Mutating a nanobody against a Streptosporangium homeodomain-like protein

The surface in question was a patch of helices and loops on a homeodomain-like domain-containing protein from Streptosporangium, mixing nonpolar side chains with polar and charged ones. The binder was a 125-residue nanobody. All structures and binding outcomes here were computed, and none was measured.

Target sequence: MTEPERVPFLVPDHVTQLIREHLVCITEIAERTQVTKQAVSQWVDRYPEFADLIVVELGRGPLFWWPQVQALLAELGVPNRKAAEAQKKRHGRQGARS

Starting nanobody: EVQLVESGGGLVEAGGSLRLSCVASGLTRRLIIMAWFRQVPGQEREFVSHIIWDVDVTYYADSVKGRFTISRDNAKNAMYLQMNELKPDDTAVYYCAAATLLSLDPLSESGYDFWGQGTQVTVSS

In silico complex, binder last:
Amino acid sequence: MTEPERVPFLVPDHVTQLIREHLVCITEIAERTQVTKQAVSQWVDRYPEFADLIVVELGRGPLFWWPQVQALLAELGVPNRKAAEAQKKRHGRQGARS
Amino acid sequence: EVQLVESGGGLVEAGGSLRLSCVASGLTRRLIIMAWFRQVPGQEREFVSHIIWDVDVTYYADSVKGRFTISRDNAKNAMYLQMNELKPDDTAVYYCAAATLLSLDPLSESGYDFWGQGTQVTVSS
Repeated sequence: MTEPERVPFLVPDHVTQLIREHLVCITEIAERTQVTKQAVSQWVDRYPEFADLIVVELGRGPLFWWPQVQALLAELGVPNRKAAEAQKKRHGRQGARS
Repeated sequence: EVQLVESGGGLVEAGGSLRLSCVASGLTRRLIIMAWFRQVPGQEREFVSHIIWDVDVTYYADSVKGRFTISRDNAKNAMYLQMNELKPDDTAVYYCAAATLLSLDPLSESGYDFWGQGTQVTVSS
């Protein structure tokens, strides 16, 4: 018989759950998108739309809200743009249409 | 500058209902969270409810759970509080609050950077 699940040391509440599920650093974005941390860091530096998505700034770096990052990545077409994997790509077609 | 304008307060009999609205304007960044707080004179602002703007998550203080419903309309940048089964203890000034950066303490008034002027809700016996 396996051990039953046990409550983590954290107090269960919806705030903790929101943070675990949706608050992401550059490393977590890299893991979720299957790219390097350096690639994500370059996106953040290059695309001003990423700066607009920073929700918390800590001494160790910016944190983002994952649903907003997902939407932006889909809009920008990264990381699946091979022609721009070392480049940014964005140009003629801006994500923000209005 | 972000500005929050509440409306919908008033006098209502115990057991009645009231719907508060809050409209945000002047946004230069996306909202991450909006909340309702309430205050009785001489006391600190009390958390009532909040809603996470980008996900379908709401949360309520125990004293209002089951009676109040928070909702949002993204197109209008508006948040609402449907208040049912009102009690005299719900009498307070209700404040809309918002943040465009996530605080680590969103159940506290210090977790919000923008505040409305408040709307009075009075529940009579």

On the target, helices supplied H14, V15, L18, I19, H22, E49, D52, L53, P67, Q68, A71, L72 and E75 to the patch, and loops supplied F9, V11, P12, V55 and W65. Numbering runs sequentially along each chain, without an antibody scheme. Mutations were always in the binder, and each design was built on the running best and compared with it. At first that was the starting nanobody, which the modelling could not place reliably on the target.

1. The first design changed R to E at position 29 in CDR1 and L to F at position 102 in CDR3. Neither old residue had contacts that could be trusted. The pair was predicted to hurt binding. The variant had no dependable placement either, so neither the charge reversal nor the larger ring could be tied to the result.

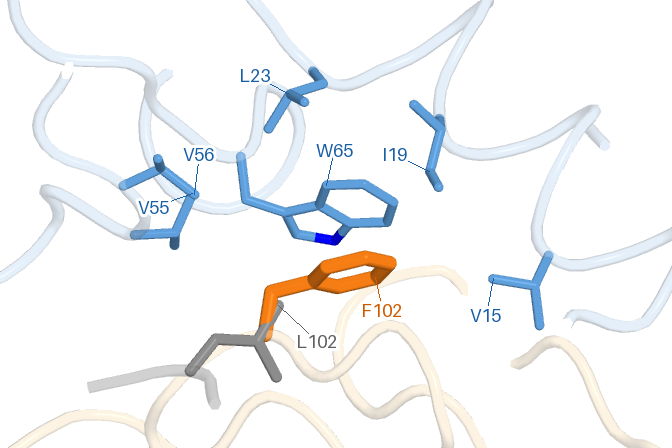
L to F at binder position 102 near target V15, I19 and W65, with the old side chain gray, the new one orange and target residues blue. Only one of the repeated predictions is pictured each time, with dashes for its possible hydrogen bonds; a bond that most other predictions lack is treated as absent in the text.

2. Next came I to S at position 32 in CDR1 and V to W at position 55 in CDR2, again with no known partners for the old residues. In the modelling, these mutations appeared to compromise binding. One removed nonpolar surface and the other added a great deal, but with the complex still uncertain, no contacts explained the loss.

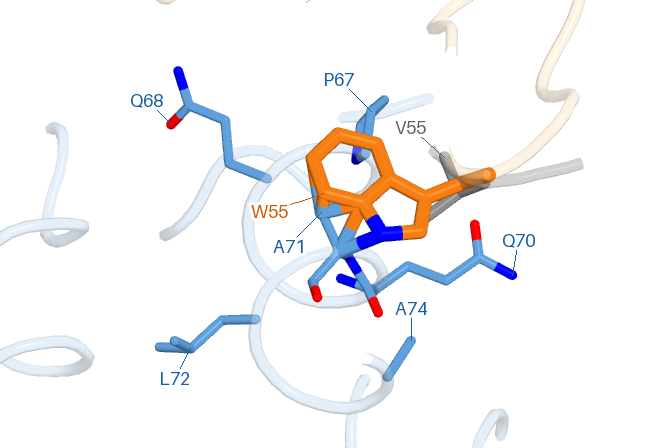
V to W at binder position 55, with the two binders overlaid, near target P67, Q68 and A71.

3. Two neighbouring CDR3 leucines, neither with established contacts, were replaced: L to Y at position 101 and L to K at position 102. The change decreased the predicted affinity. It made this stretch more polar, though there was still no trustworthy interface against which to judge that. The starting nanobody remained the running best.

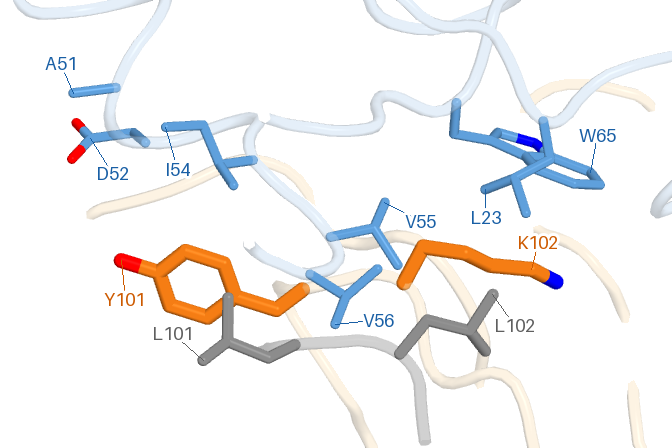
L to Y at binder position 101 and L to K at position 102, near target D52, V55 and W65.

4. The binder was altered in all three loops, by L to I at position 31, V to L at position 55 and L to Y at position 107, none of which had a defined partner. Its predicted grip tightened, and this became the running best. There was now a credible complex. The backbone of binder I31 hydrogen-bonded to target Q68, and binder L55 lay against target L18, H22 and P67. Binder Y107 rested on target D13 and H14 and hydrogen-bonded to D13. Leucine reaches farther than valine, and tyrosine offers both a ring and a hydroxyl, so these may have anchored two separate spots. No one mutation could be given the credit.

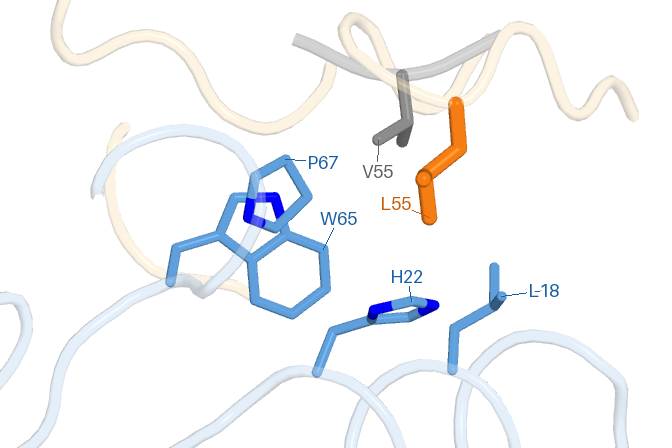
V to L at binder position 55, beside target L18, H22, W65 and P67.

5. Consider L to Y at position 55 with L to E at position 104. Binder L55 had touched target L18, H22 and P67, while L104 had no consistent partner. The pair hurt predicted binding badly, and the binder could no longer be placed with confidence. Tyrosine may have been too bulky for the leucine's site, or the new CDR3 charge may have been unwelcome near a nonpolar surface.

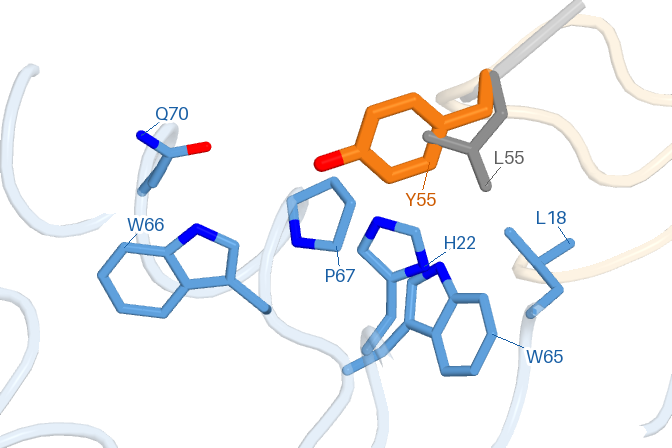
L to Y at binder position 55, beside target L18, H22 and P67.

6. This design combined R to D at position 30, D to N at position 54 and L to K at position 55. Binder R30 had hydrogen-bonded to the backbone of target D52 and leaned on L53. Binder D54 had touched target P67, and L55 had occupied its site by target L18, H22 and P67. The computed result was a severe loss of binding, with no reliable complex. Plausibly, aspartate was repelled by target D52, and lysine brought a charge where nonpolar packing had been.

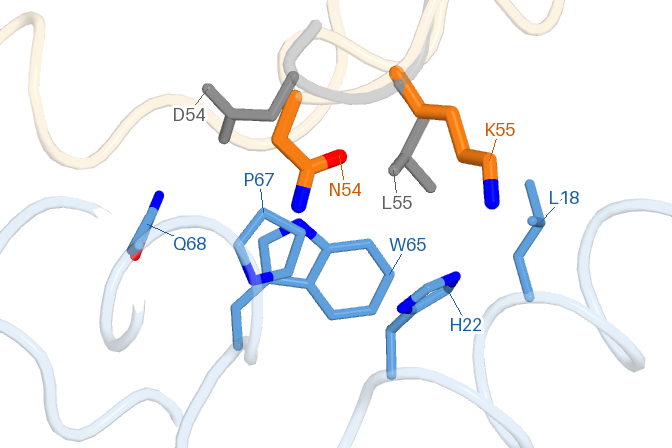
D to N at binder position 54 and L to K at position 55, overlaid on the earlier complex near target L18, H22 and P67.

7. Here I to S at position 33 accompanied two reversions, L to V at position 55 and Y to L at position 107. Binder I33 had no regular contact, whereas L55 touched target L18, H22 and P67, and Y107 engaged target D13 and H14. Predicted affinity decreased, and the placement became uncertain. Keeping I31 was not enough here. The reversions probably removed useful contacts, although the serine could also have unsettled CDR1.

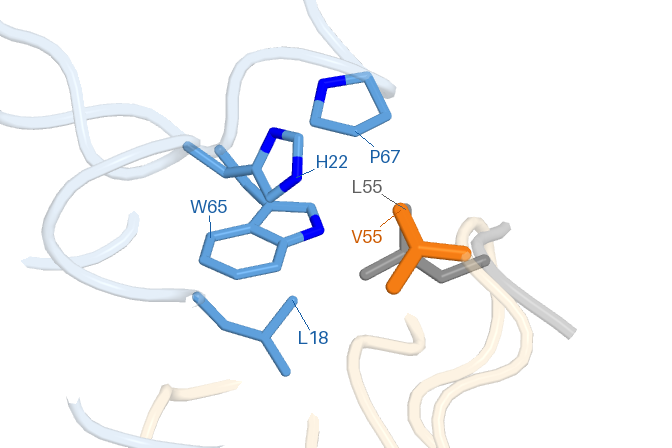
L to V at binder position 55, beside target L18, H22 and P67.

8. The binder was altered by R to P at position 30, where arginine had met target D52 and L53, and by L to A at position 55, where leucine had met target L18, H22 and P67. Its modelled grip loosened sharply, leaving no dependable contacts. Proline cannot donate a hydrogen bond and restricts the backbone, while alanine was probably too short to span the leucine's partners.

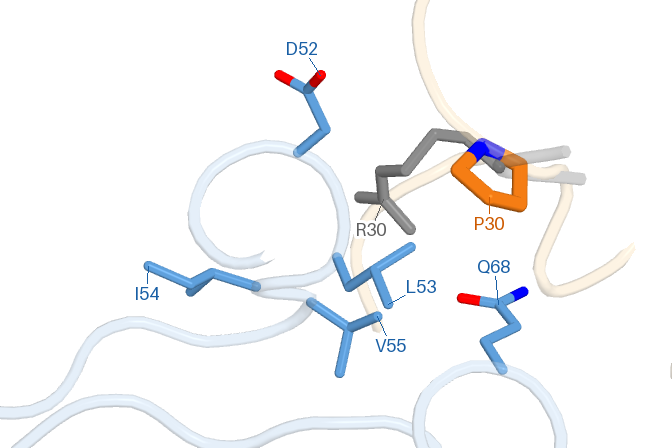
R to P at binder position 30, near target D52, L53 and Q68.

9. Now take I to L at position 32, D to A at position 54 and L to I at position 55. Binder I32 had rested on target V55 and W65, binder D54 on target P67, and binder L55 on target L18, H22 and P67. Together the mutations were predicted to hurt binding greatly, and no clear complex emerged. Two of them merely moved a side-chain branch, which suggested that shape mattered as well as hydrophobicity, though the loss of the aspartate could not be excluded as the cause.

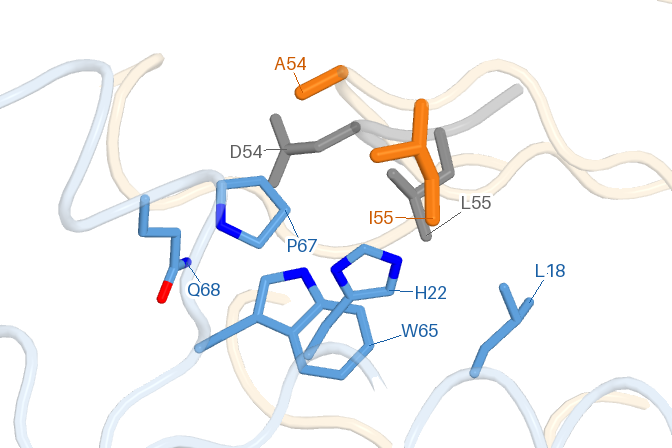
D to A at binder position 54 and L to I at position 55, near target H22, P67 and Q68.

10. The mutations were D to L at position 54 and P to V at position 106, whose old residues had touched target P67 and V15 respectively. In the predictions they appeared to boost binding, and both were carried forward. Binder L54 covered target Q68 as well as P67. Binder V106 only grazed target V15, and binder L55 lost touch with target L18. The likelier source of the gain was leucine, which suits a proline ring better than a carboxylate does, but freeing CDR3 from its own proline may have contributed.

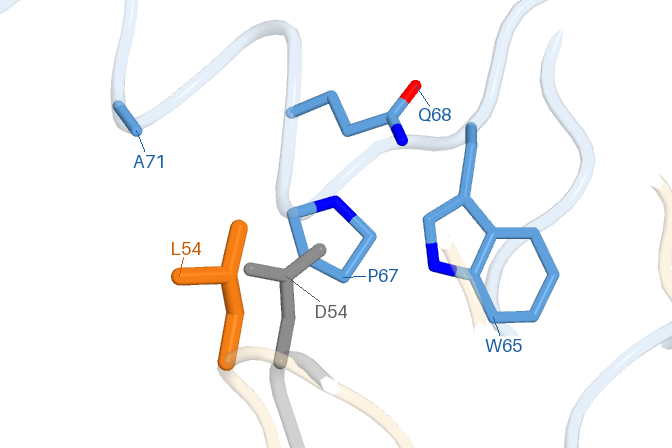
D to L at binder position 54, beside target P67 and Q68.

11. This design paired I to L at position 31 with L to S at position 54. The backbone of binder I31 had bonded to target Q68, and binder L54 had covered target P67 and Q68. Computed affinity fell steeply, and the binder lost its defined position. Serine was presumably too small and polar to replace the leucine's packing. Position 31 had bonded through its backbone, so any effect there was probably indirect, through loop shape.

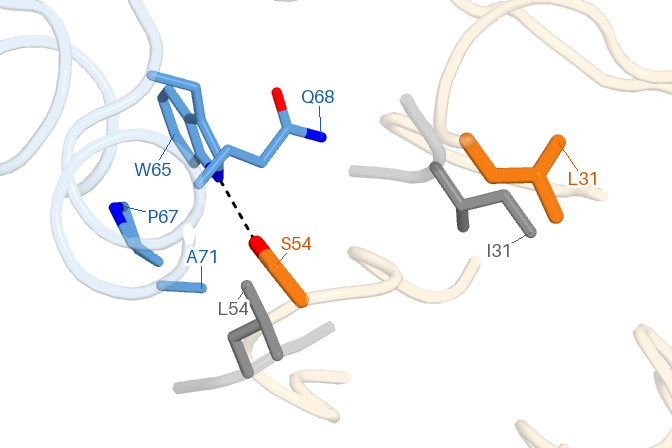
I to L at binder position 31 and L to S at position 54, near target W65, P67 and Q68.

12. The binder was altered by D to G at position 56, which had no persistent contact, and L to Q at position 102, which had nestled against target V15, I19 and W65. Its predicted grip tightened greatly, making this the running best. Binder Q102 gave up that packing and hydrogen-bonded to the backbone of target V55, while G56 still had no steady partner. Elsewhere, binder L27 reached target D52, I32 reached target Q68, and L55 regained target L18, although binder R30 lost its bond to the target D52 backbone. The interface seemed to have resettled. The glutamine's amide may have fixed CDR3 against an exposed backbone group, or glycine may have relaxed CDR2 while removing a charge.

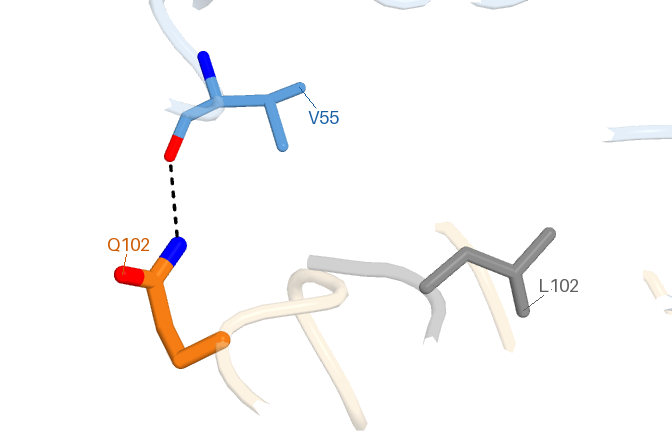
L to Q at binder position 102, with the two binders overlaid, beside target V55.

13. Turn to R to I at position 30 and I to D at position 32. Binder R30 had lain against target D52, with its backbone bonded to target Q68, and binder I32 had touched target W65 and Q68. These mutations were expected to hurt binding severely, and gave no reliable placement. Putting a carboxylate against tryptophan was probably costly, as was removing a positive charge beside target D52.

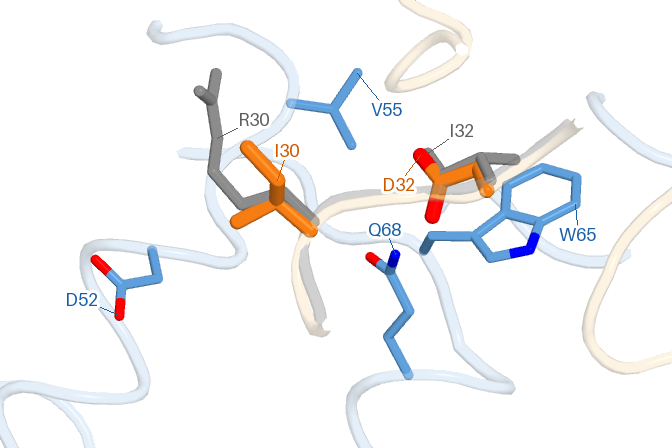
R to I at binder position 30 and I to D at position 32, overlaid on the earlier complex near target D52, W65 and Q68.

14. Two CDR3 side chains were shortened, L to S at position 104 and V to A at position 106. In the running best they touched target I19 and V15 respectively. The modelling pointed to heavily compromised binding, with no convincing complex. Those two target residues sit one helical turn apart, and the smaller replacements probably left their nonpolar surface poorly covered.

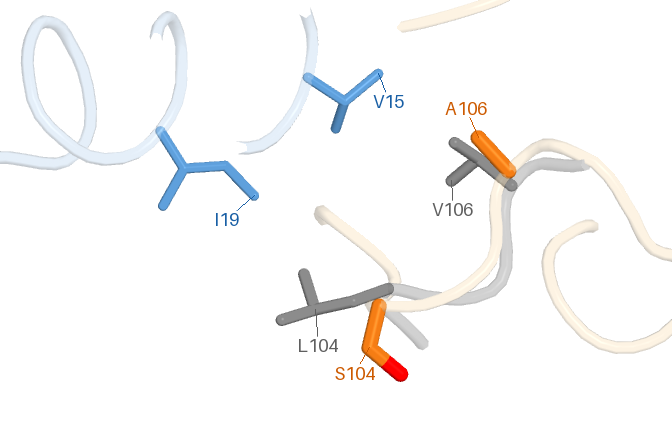
L to S at binder position 104 and V to A at position 106, overlaid on the earlier complex near target V15 and I19.

15. This design carried R to P at position 29, R to G at position 30 and Y to L at position 107. Binder R29 had touched target E49, D52 and L53 and formed a salt bridge with E75. Binder R30 also touched target D52, and both arginines bonded to target Q68 through their backbones. Binder Y107 had hydrogen-bonded to target D13 and H14 and rested on H14. Predicted affinity dropped drastically, and the placement dissolved. The likely cause was the combined loss of two positive charges facing an acidic patch, the local backbone geometry and the tyrosine's polar contacts.

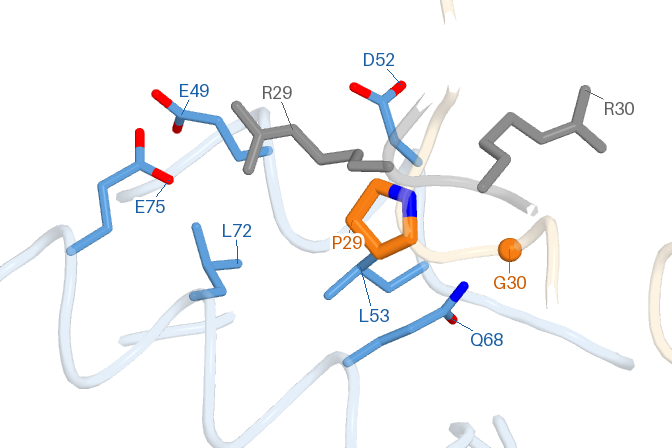
R to P at binder position 29 and R to G at position 30, overlaid on the earlier complex near target E49, D52, Q68 and E75.

16. The binder was altered by I to V at position 32, which had touched target W65 and Q68, and I to W at position 52 in CDR2, which had touched only target L18. Its modelled grip tightened, and both mutations were kept. Binder V32 retained just target W65, while binder W52 spread across target V15, L18 and W65. Binder L101 gained target I19, L104 gained target V11, and Y107 gained target P12. Binder L55 and V57 let go of target L18, and binder H50 lost a hydrogen bond to target H14. The broad indole probably joined up the nonpolar patch better, perhaps with the smaller valine making room.

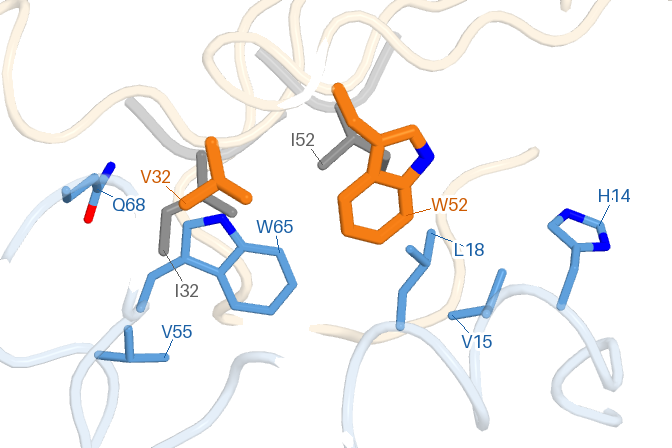
I to W at binder position 52 and I to V at position 32, near target V15, L18 and W65.

17. Consider L to D at position 54 with D to R at position 105. Binder L54 had covered target P67 and Q68, and binder D105 had rested on target F9. The pair was predicted to hurt binding, so the running best stood. The complex remained well defined, but binder D54 touched only target P67 and R105 found no lasting partner. This fitted the preference for leucine suggested by design 10, although the lost F9 contact may have shared the blame.

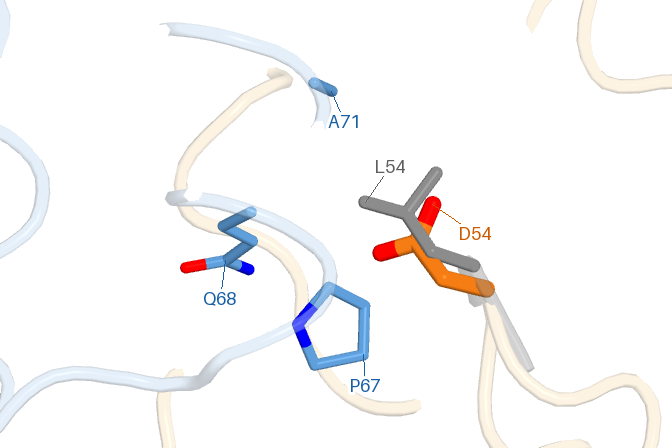
L to D at binder position 54, beside target P67, Q68 and A71.

The overall best was design 16, which had a confidently modelled interface and far better predicted binding than the start. It carried the mutations from designs 4, 10, 12 and 16.

Final nanobody: EVQLVESGGGLVEAGGSLRLSCVASGLTRRIVIMAWFRQVPGQEREFVSHIWWLLGVTYYADSVKGRFTISRDNAKNAMYLQMNELKPDDTAVYYCAAATLQSLDVYSESGYDFWGQGTQVTVSS

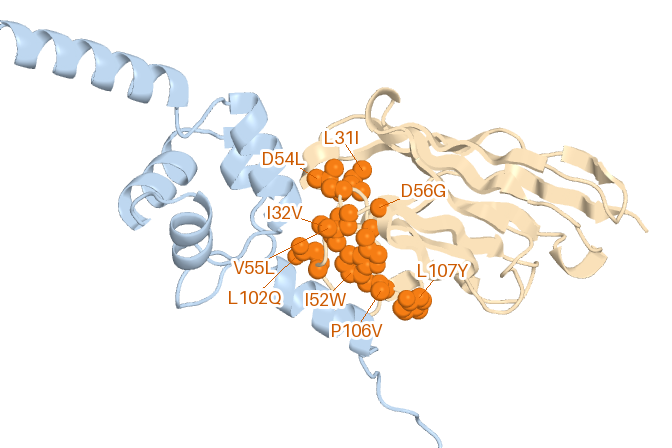
The whole final complex, with the target pale blue, the binder pale orange and side chains that differ from the start as orange spheres.

What the predictions favored against this target was a nonpolar centre with polar contacts around it, bearing in mind that no mutation was tested alone. At the centre, they favored a broad aromatic at binder position 52 over target V15, L18 and W65, with a small aliphatic at position 32 beside W65. Leucines suited binder positions 54 and 55, covering target H22, P67 and Q68, and positions 101 and 104, covering target V11, I19 and W65.

Around that centre, they favored arginines at binder positions 29 and 30 facing the target's acidic E49, D52 and E75, and a CDR1 backbone able to bond to target Q68, with isoleucine at position 31. Glutamine at binder position 102 supplied a hydrogen bond to the target V55 backbone and came paired with glycine at position 56. Tyrosine at binder position 107 suited target P12 and H14, and binder D105 lay on target F9.

The predictions argued against replacing the two arginines, putting charged or small polar residues at binder positions 32, 54 and 104, shrinking CDR3's nonpolar contacts, or exchanging binder L55 even for a close relative.